# Editing a minibinder against a bacterial BLUF domain-containing protein

Target sequence: MKRIRYISSFAKPMTQADIQNIAEQAQQYNKEHGITGMLVASGTLFFQIIEGPEGTIDSLYSNIERDPRHTNVLLLSSESGDIDRICPDWSMHKIDLSLMEQEKVAPIKVLLQMVFTQSQLVENAINALERYAWGEFISIDATE

Starting binder: LSPEMQAIADWGREFDAKQARRGIVHMPVAEMTPEEKLIAAMDLFADLIREEEREDRRNGGHHHHRLLLQ

In silico complex, binder last:
Amino acid sequence: MKRIRYISSFAKPMTQADIQNIAEQAQQYNKEHGITGMLVASGTLFFQIIEGPEGTIDSLYSNIERDPRHTNVLLLSSESGDIDRICPDWSMHKIDLSLMEQEKVAPIKVLLQMVFTQSQLVENAINALERYAWGEFISIDATE
Amino acid sequence: LSPEMQAIADWGREFDAKQARRGIVHMPVAEMTPEEKLIAAMDLFADLIREEEREDRRNGGHHHHRLLLQ
């Protein structure tokens, strides 16, 4: 048994119909493959929990990473072994935070954005350091 | 504190209180990284939705409580 949690970003703003279509495709696939999960949408960000057989989860995550609708995918956690499901009754439970009581979901929305933003800042810093290691920092200062 | 950071701090106190009422020993939310907080928040969110669905089933009708998540 394996469970992963990840954030992904849309390449463009998604409509409610787009979010529904993504959830329905996931529900179909997950039902056929013994996968359970939850999908939380907020603005341009998805947070997902998916759980199931390890080989199946690994294959599904690889497909998600290659999906052109996502610009960035951030793996937050990966757990495997003798673990109990968090989402045992849902092939994919869809939650759109924009449709909920905003006072109740505000901390979740802020946390989701903070974690994603911090990840982007770290990635940018690593990319800058790699350019410095190859002697590119002087070029970076000169580029406009 | 910014309003956003205050909302997270308020949520953290509520999370700790809820887990204490459930008899669960955990790392205080104030000691968590942002990633750990997000994971804890989302896992709790899943639990709350499942509890609401169980309560709907116990009360004999799901239609009266499904709107509480809106």

All structures and binding effects described here are computed predictions, not measurements.

## A7L/V25K/A41M

Q: Is the binder predicted to bind the target better with A7L/V25K/A41M?

A: Yes, better, and this variant replaces the starting design as the running best. In the binder's second helix, A41 only grazes target I108 and L111, whereas the longer M41 rests against both and against P107. Binder L7, in the first helix, makes only glancing contact, and loop residue K25 makes none that lasts. Methionine filling a hydrophobic gap is a plausible cause, though no variant isolates it.

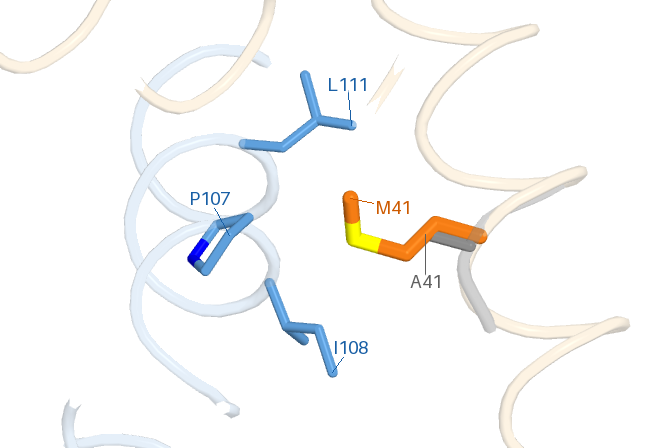
A41M beside target P107, I108 and L111, with the old side chain gray, the new one orange and target residues blue. Here and below, any dashes link polar atoms that lie close in one sampled model; the text follows the consensus of the predictions, so the two can differ.

## E4D/K37H/D43H

Q: Can the E4D/K37H/D43H variant out-bind the running best in the predictions?

A: No, it falls far short. Binder positions 4 and 37 still meet target V110 and L111, respectively. Binder D43 forms a salt bridge with target R5, while H43 hydrogen-bonds to R5 and touches target I86. Giving up the charge pair may contribute, but the other edits could matter as much.

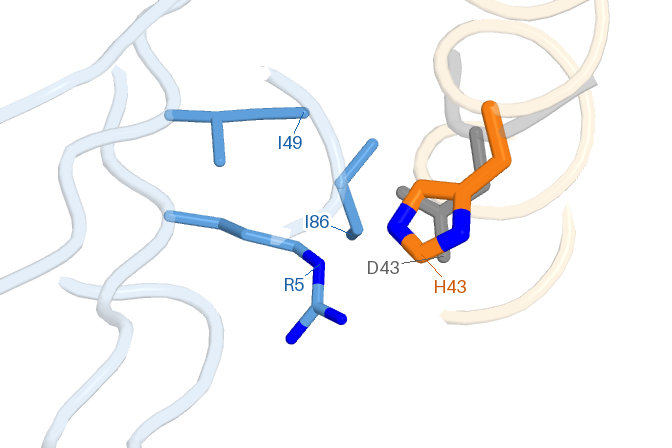
D43H with target R5, I49 and I86.

## K37M/L38V/A46L

Q: Is K37M/L38V/A46L expected to undermine what the running best already does well against the target?

A: Yes, it undermines it. Binder L38 sits among target I7, F47, L111, L112 and V115, and the shorter valine no longer reaches I7 or L112. Binder M37 keeps target L111, and L46 adds target I86, C87 and W90, while binder R50 loses its salt bridge to target D89. An underfilled pocket or crowding near the target loop could be responsible.

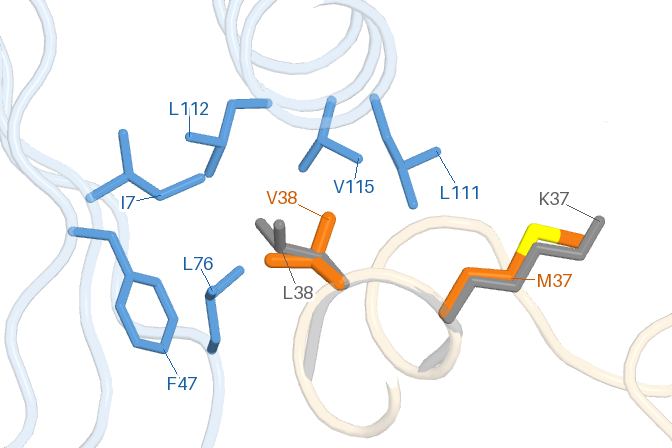
L38V and K37M with target I7, F47, L111, L112 and V115.

## M41Y/D43W

Q: Answer with up, down, or flat: how does the M41Y/D43W variant affect predicted binding?

A: Flat, so the running best stays. Binder Y41 keeps only target L111, and W43 trades the salt bridge with target R5 for contact with I86. New contacts elsewhere, including binder P34 against target M114, may compensate. The salt bridge appears dispensable in this combination.

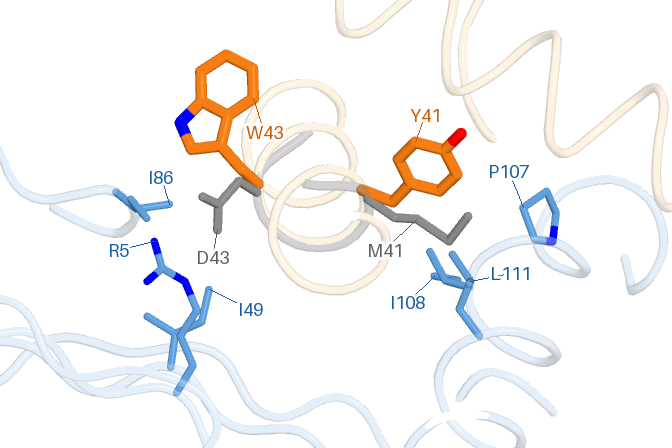
M41Y and D43W with target R5, I86, P107, I108 and L111.

## I39E/F45W/R50I/L67A

Q: Does modelled binding get better with I39E/F45W/R50I/L67A?

A: No, far worse. The variant cannot be placed reliably on the target, so its contacts are unknown. In the running best, binder F45 nestles among target V40, I95, L97, M100 and I108, where tryptophan may be too large. The other edits replace side chains that meet target R5, L76, K104 and the loop around D89.

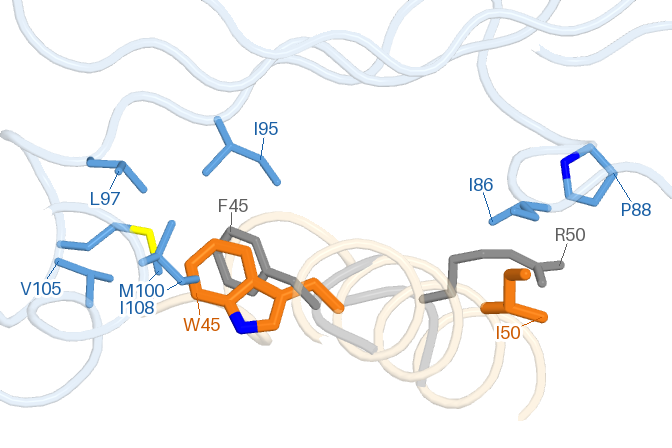
F45W and R50I with target P88, I95, L97, M100 and I108.

## A46E/E53V

Q: Is the A46E/E53V variant predicted to out-bind the running best?

A: No, it falls short by a wide margin. Binder E46 keeps alanine's contact with target M38 and adds C87, but a charge beside these nonpolar side chains is probably costly. Binder V53 still touches target W90, yet cannot accept the hydrogen bond that glutamate does.

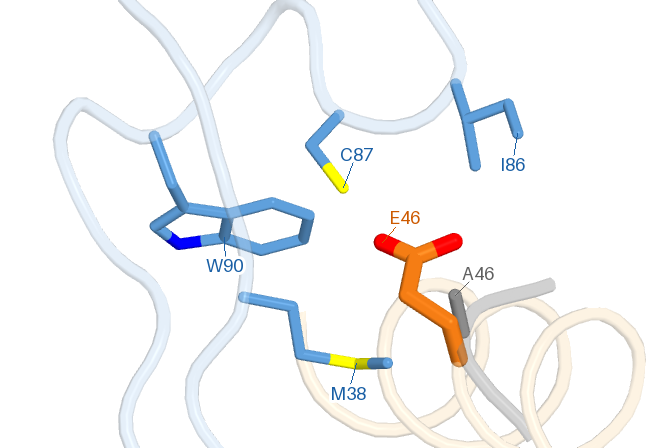
A46E with target M38, I86, C87 and W90.

## E4M/I8M/K37R/D43W

Q: Does E4M/I8M/K37R/D43W undermine the running best's predicted hold on the target?

A: Yes, severely, and no dependable bound arrangement emerges. In the running best, binder E4, I8 and K37 together cover V110, L111 and M114 on a target helix, and D43 pairs with target R5. D43W also appears in an earlier tie, which casts suspicion on the other edits or on the combination.

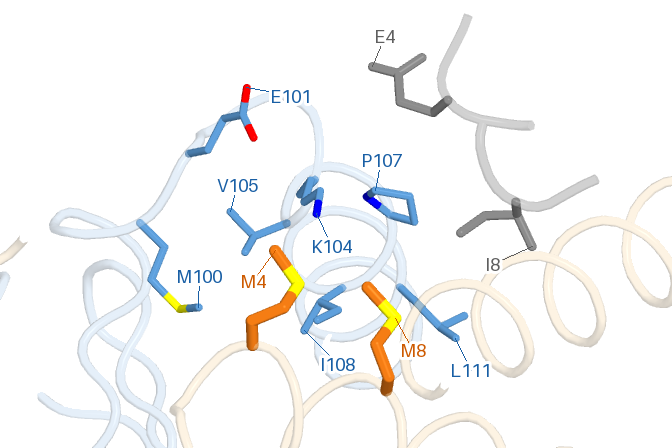
I8M and E4M, with the variant laid onto the earlier design's pose, near target P107, I108 and L111.

## M41I/M42Y/D43E

Q: Up, down, or flat: where does M41I/M42Y/D43E send computed binding?

A: Far down, leaving the binder's placement uncertain. Binder M42 ordinarily lies against target V40, F47 and I108, a hydrophobic patch that may suit flexible methionine better than a rigid ring with a hydroxyl. The branched I41 and longer E43 could also disturb the fit on either side.

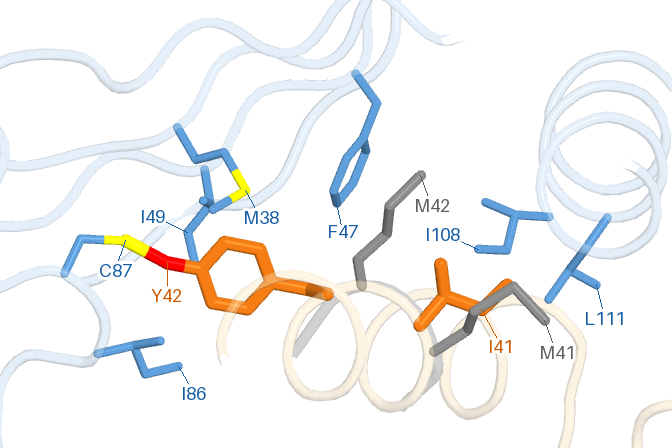
M42Y and M41I with target M38, F47, I108 and L111.

## E4Q/K37Y/L68V

Q: Is the binder expected to bind better with E4Q/K37Y/L68V?

A: No, much worse. Binder positions 4, 37 and 68 keep their respective target partners V110, L111 and M100, and only the contact between binder L38 and target I7 disappears. The contacts do not explain so large a drop.

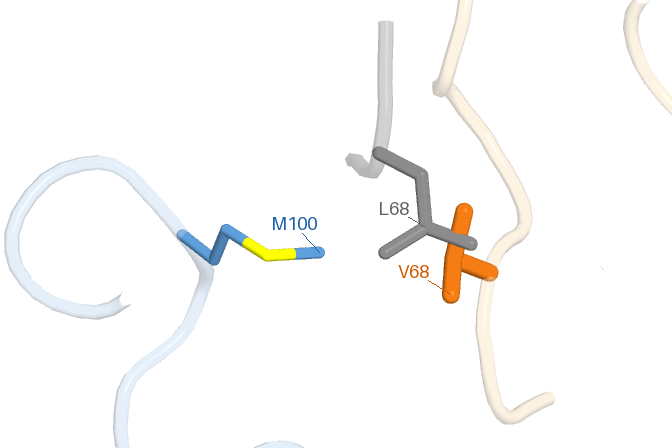
L68V beside target M100, with the old binder laid onto the new pose.

## E35D/I39M/R50M

Q: Can the E35D/I39M/R50M variant, as modelled, out-bind the running best?

A: No, it falls far behind. Binder position 35 remains marginal, and M39 adds target S77. Binder M50 stays against target W90 and reaches C87, but gives up P88 and the salt bridge to D89. Losing a positive charge opposite this acidic loop residue may be part of the cost.

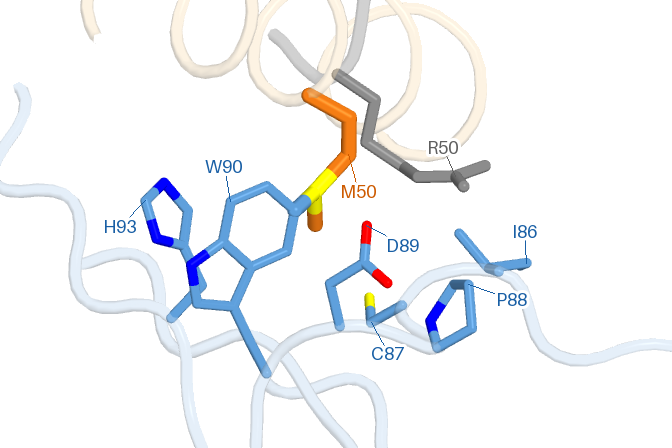
R50M with target C87, P88, D89 and W90.

## L7Y/E53S/L67H/L68Y

Q: Is L7Y/E53S/L67H/L68Y predicted to undermine what the running best does well?

A: Yes, greatly. Binder Y7 sits more firmly on target A106 and P107, but the short S53 lets go of target W90. In the binder's tail, H67 and Y68 lose target K104 and M100, and the bridge from binder R50 to target D89 also breaks. These losses probably outweigh the gain.

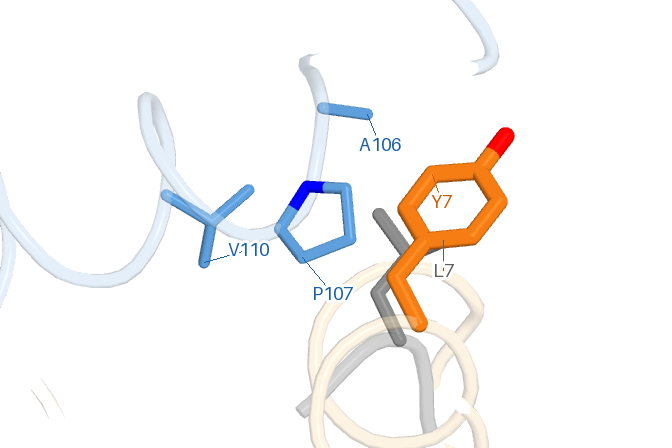
L7Y with target A106, P107 and V110.

## I8M/M41L/F45L/E53M

Q: Does predicted binding go up, go down, or stay flat with I8M/M41L/F45L/E53M?

A: Down, steeply. Binder L45 reaches only target I95 in the pocket that phenylalanine fills, and L41 merely brushes target L111. Binder M8 exchanges target V110 and M114 for P107, while M53 loses the hydrogen bond to target W90. A thinner hydrophobic core is a likely contributor.

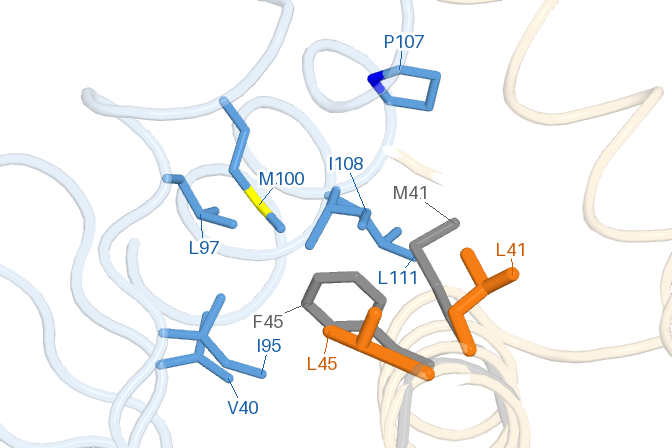
F45L and M41L with target V40, I95, L97, M100, I108 and L111.

## L7Q/A46G

Q: Does the binder bind better in the predictions with L7Q/A46G?

A: No, far worse, with no trustworthy model of the complex. Binder L7 only skims the target in the running best, while A46 rests on target M38. Glycine removes that methyl group and tends to destabilize helices, a possible explanation, although L7Q cannot be excluded.

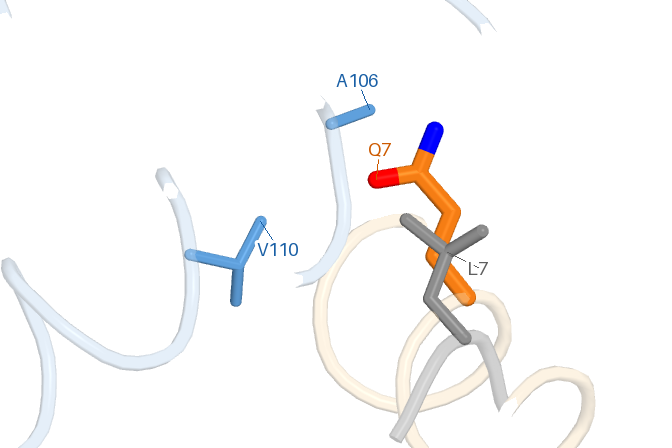
L7Q with target A106 and V110.

## P34V/K37G

Q: Can the P34V/K37G variant be expected to out-bind the running best?

A: No, it falls short. Binder V34 firms up proline's faint contact with target V115, but G37 loses most of lysine's contact with target L111. Binder R50 also loses its bridge to target D89. Here too, glycine may loosen the second helix.

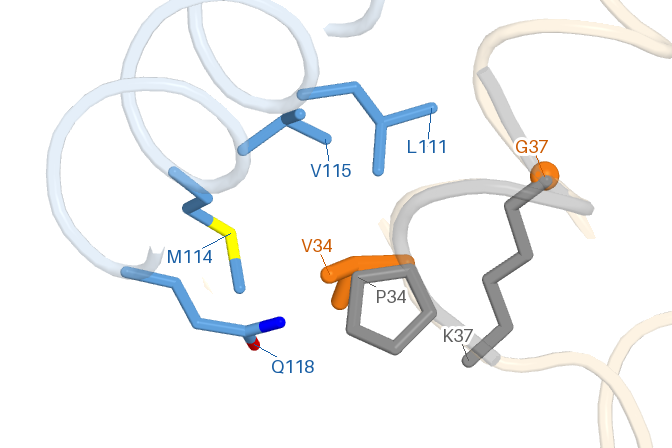
P34V and K37G with target L111, M114, V115 and Q118.

## L38I/I39Q/E53N

Q: Does L38I/I39Q/E53N undermine the running best's modelled binding?

A: Yes, heavily, and the variant has no reliable position on the target. Isoleucine branches closer to the backbone than binder L38 and may fit poorly by target F47. Glutamine makes binder position 39 polar beside target L76, and N53 may be too short to reach target W90.

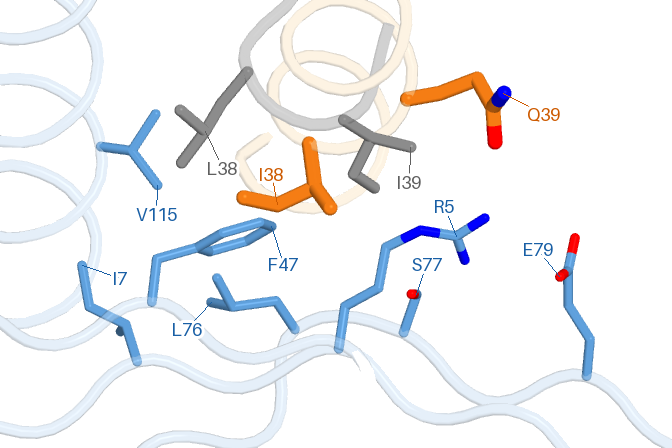
L38I and I39Q with target R5, I7, F47, L76 and V115.

## K37F/D43E/E53Y

Q: Up, down, or flat: how does K37F/D43E/E53Y affect expected binding?

A: Sharply down, and the complex is too uncertain to interpret. The original side chains meet target L111, R5 and W90, respectively. D43E keeps its charge but lengthens its reach, while the other edits swap flexible, charged side chains for bulky rings that may not fit.

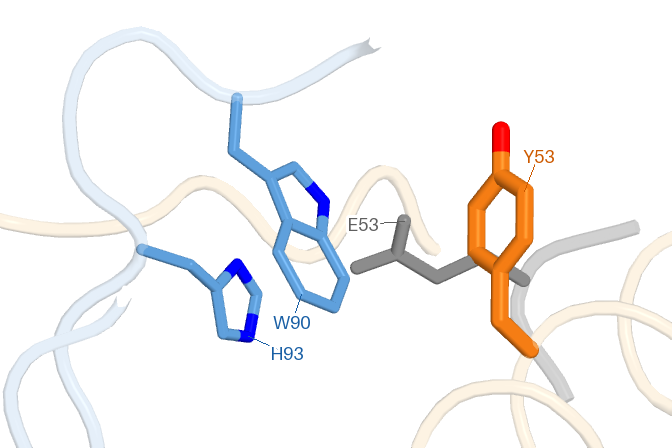
E53Y near target W90 and H93, with the variant laid onto the earlier design's pose.

## P34L/L48S

Q: Is the binder predicted to bind the target better with P34L/L48S?

A: Yes, better, and both edits join the running best. Near the start of the second helix, binder P34 only brushes target L111, V115 and Q118, whereas L34 settles against M114. Binder L7 also closes on target V110, and position 48 has no lasting contact either way. Added hydrophobic contact may explain the gain, which comes even though binder L38 loses target I7.

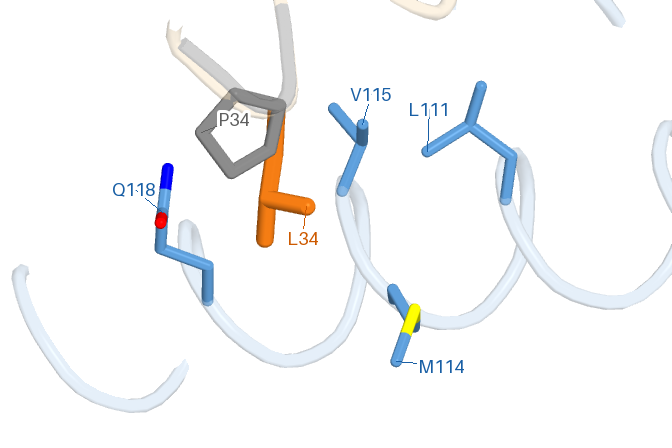
P34L with target L111, M114, V115 and Q118.

## K18R/M27R/E35R/L44D

Q: Can the K18R/M27R/E35R/L44D variant out-bind the running best in the predictions?

A: Yes, it can, and it becomes the running best. Binder E35 simply leans on target L76, while R35 also hydrogen-bonds to the backbone of target L75 and L76. Arginine can donate such bonds to carbonyl oxygens, as glutamate cannot. The other edited positions make no persistent target contact, so E35R is a plausible but unproven source of the gain.

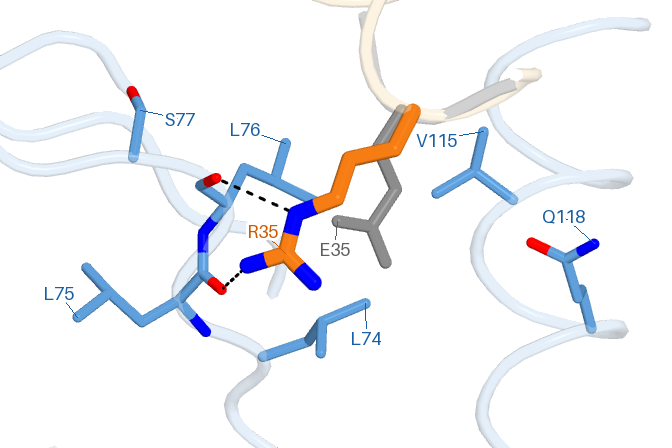
E35R with target L74, L75, L76 and S77.

## A7L/K18R/V25K/M27R/P34L/E35R/A41M/L44D/L48S

The overall best design carries these edits and is predicted to bind far better than the starting design.

Final binder: LSPEMQLIADWGREFDARQARRGIKHRPVAEMTLREKLIAMMDDFADSIREEEREDRRNGGHHHHRLLLQ

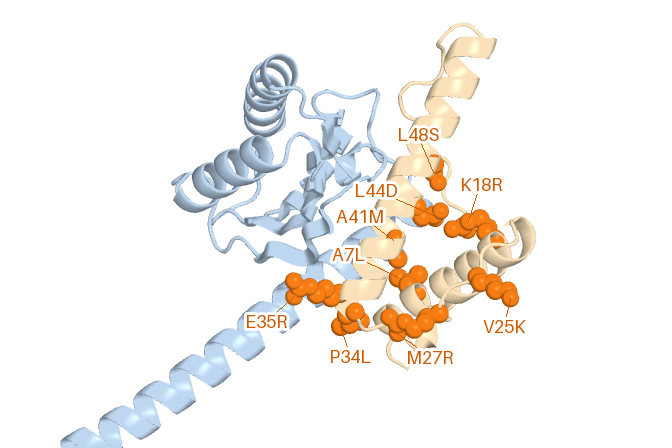
The final complex, with the target pale blue, the binder pale orange and side chains that differ from the start as orange spheres.

## What this target wants from a binder

The predictions favor a hydrophobic face on the binder's second helix: leucine at 38 and methionine at 42 against target F47, methionine at 41 against target P107, I108 and L111, phenylalanine at 45 in the pocket by target I95, and a small alanine at 46 on target M38. Binder I8 and L34 extend this surface to target L111 and M114, while binder I39 and I49 cover target L76 and W90, respectively.

Around that core, they favor matched polar partners: binder R35 for the target backbone at L75 and L76, D43 for target R5, R50 for target D89, and E53 for target W90. Every variant that replaces R50 or E53 fares far worse, whereas one that replaces D43 ties.

Because the edits come in groups, the lessons for single positions remain inferences. The predictions argue against shrinking or enlarging binder L38, M42 and F45, putting bulk or charge at 46, introducing glycine into the second helix, and giving up the polar contacts with target D89 and W90.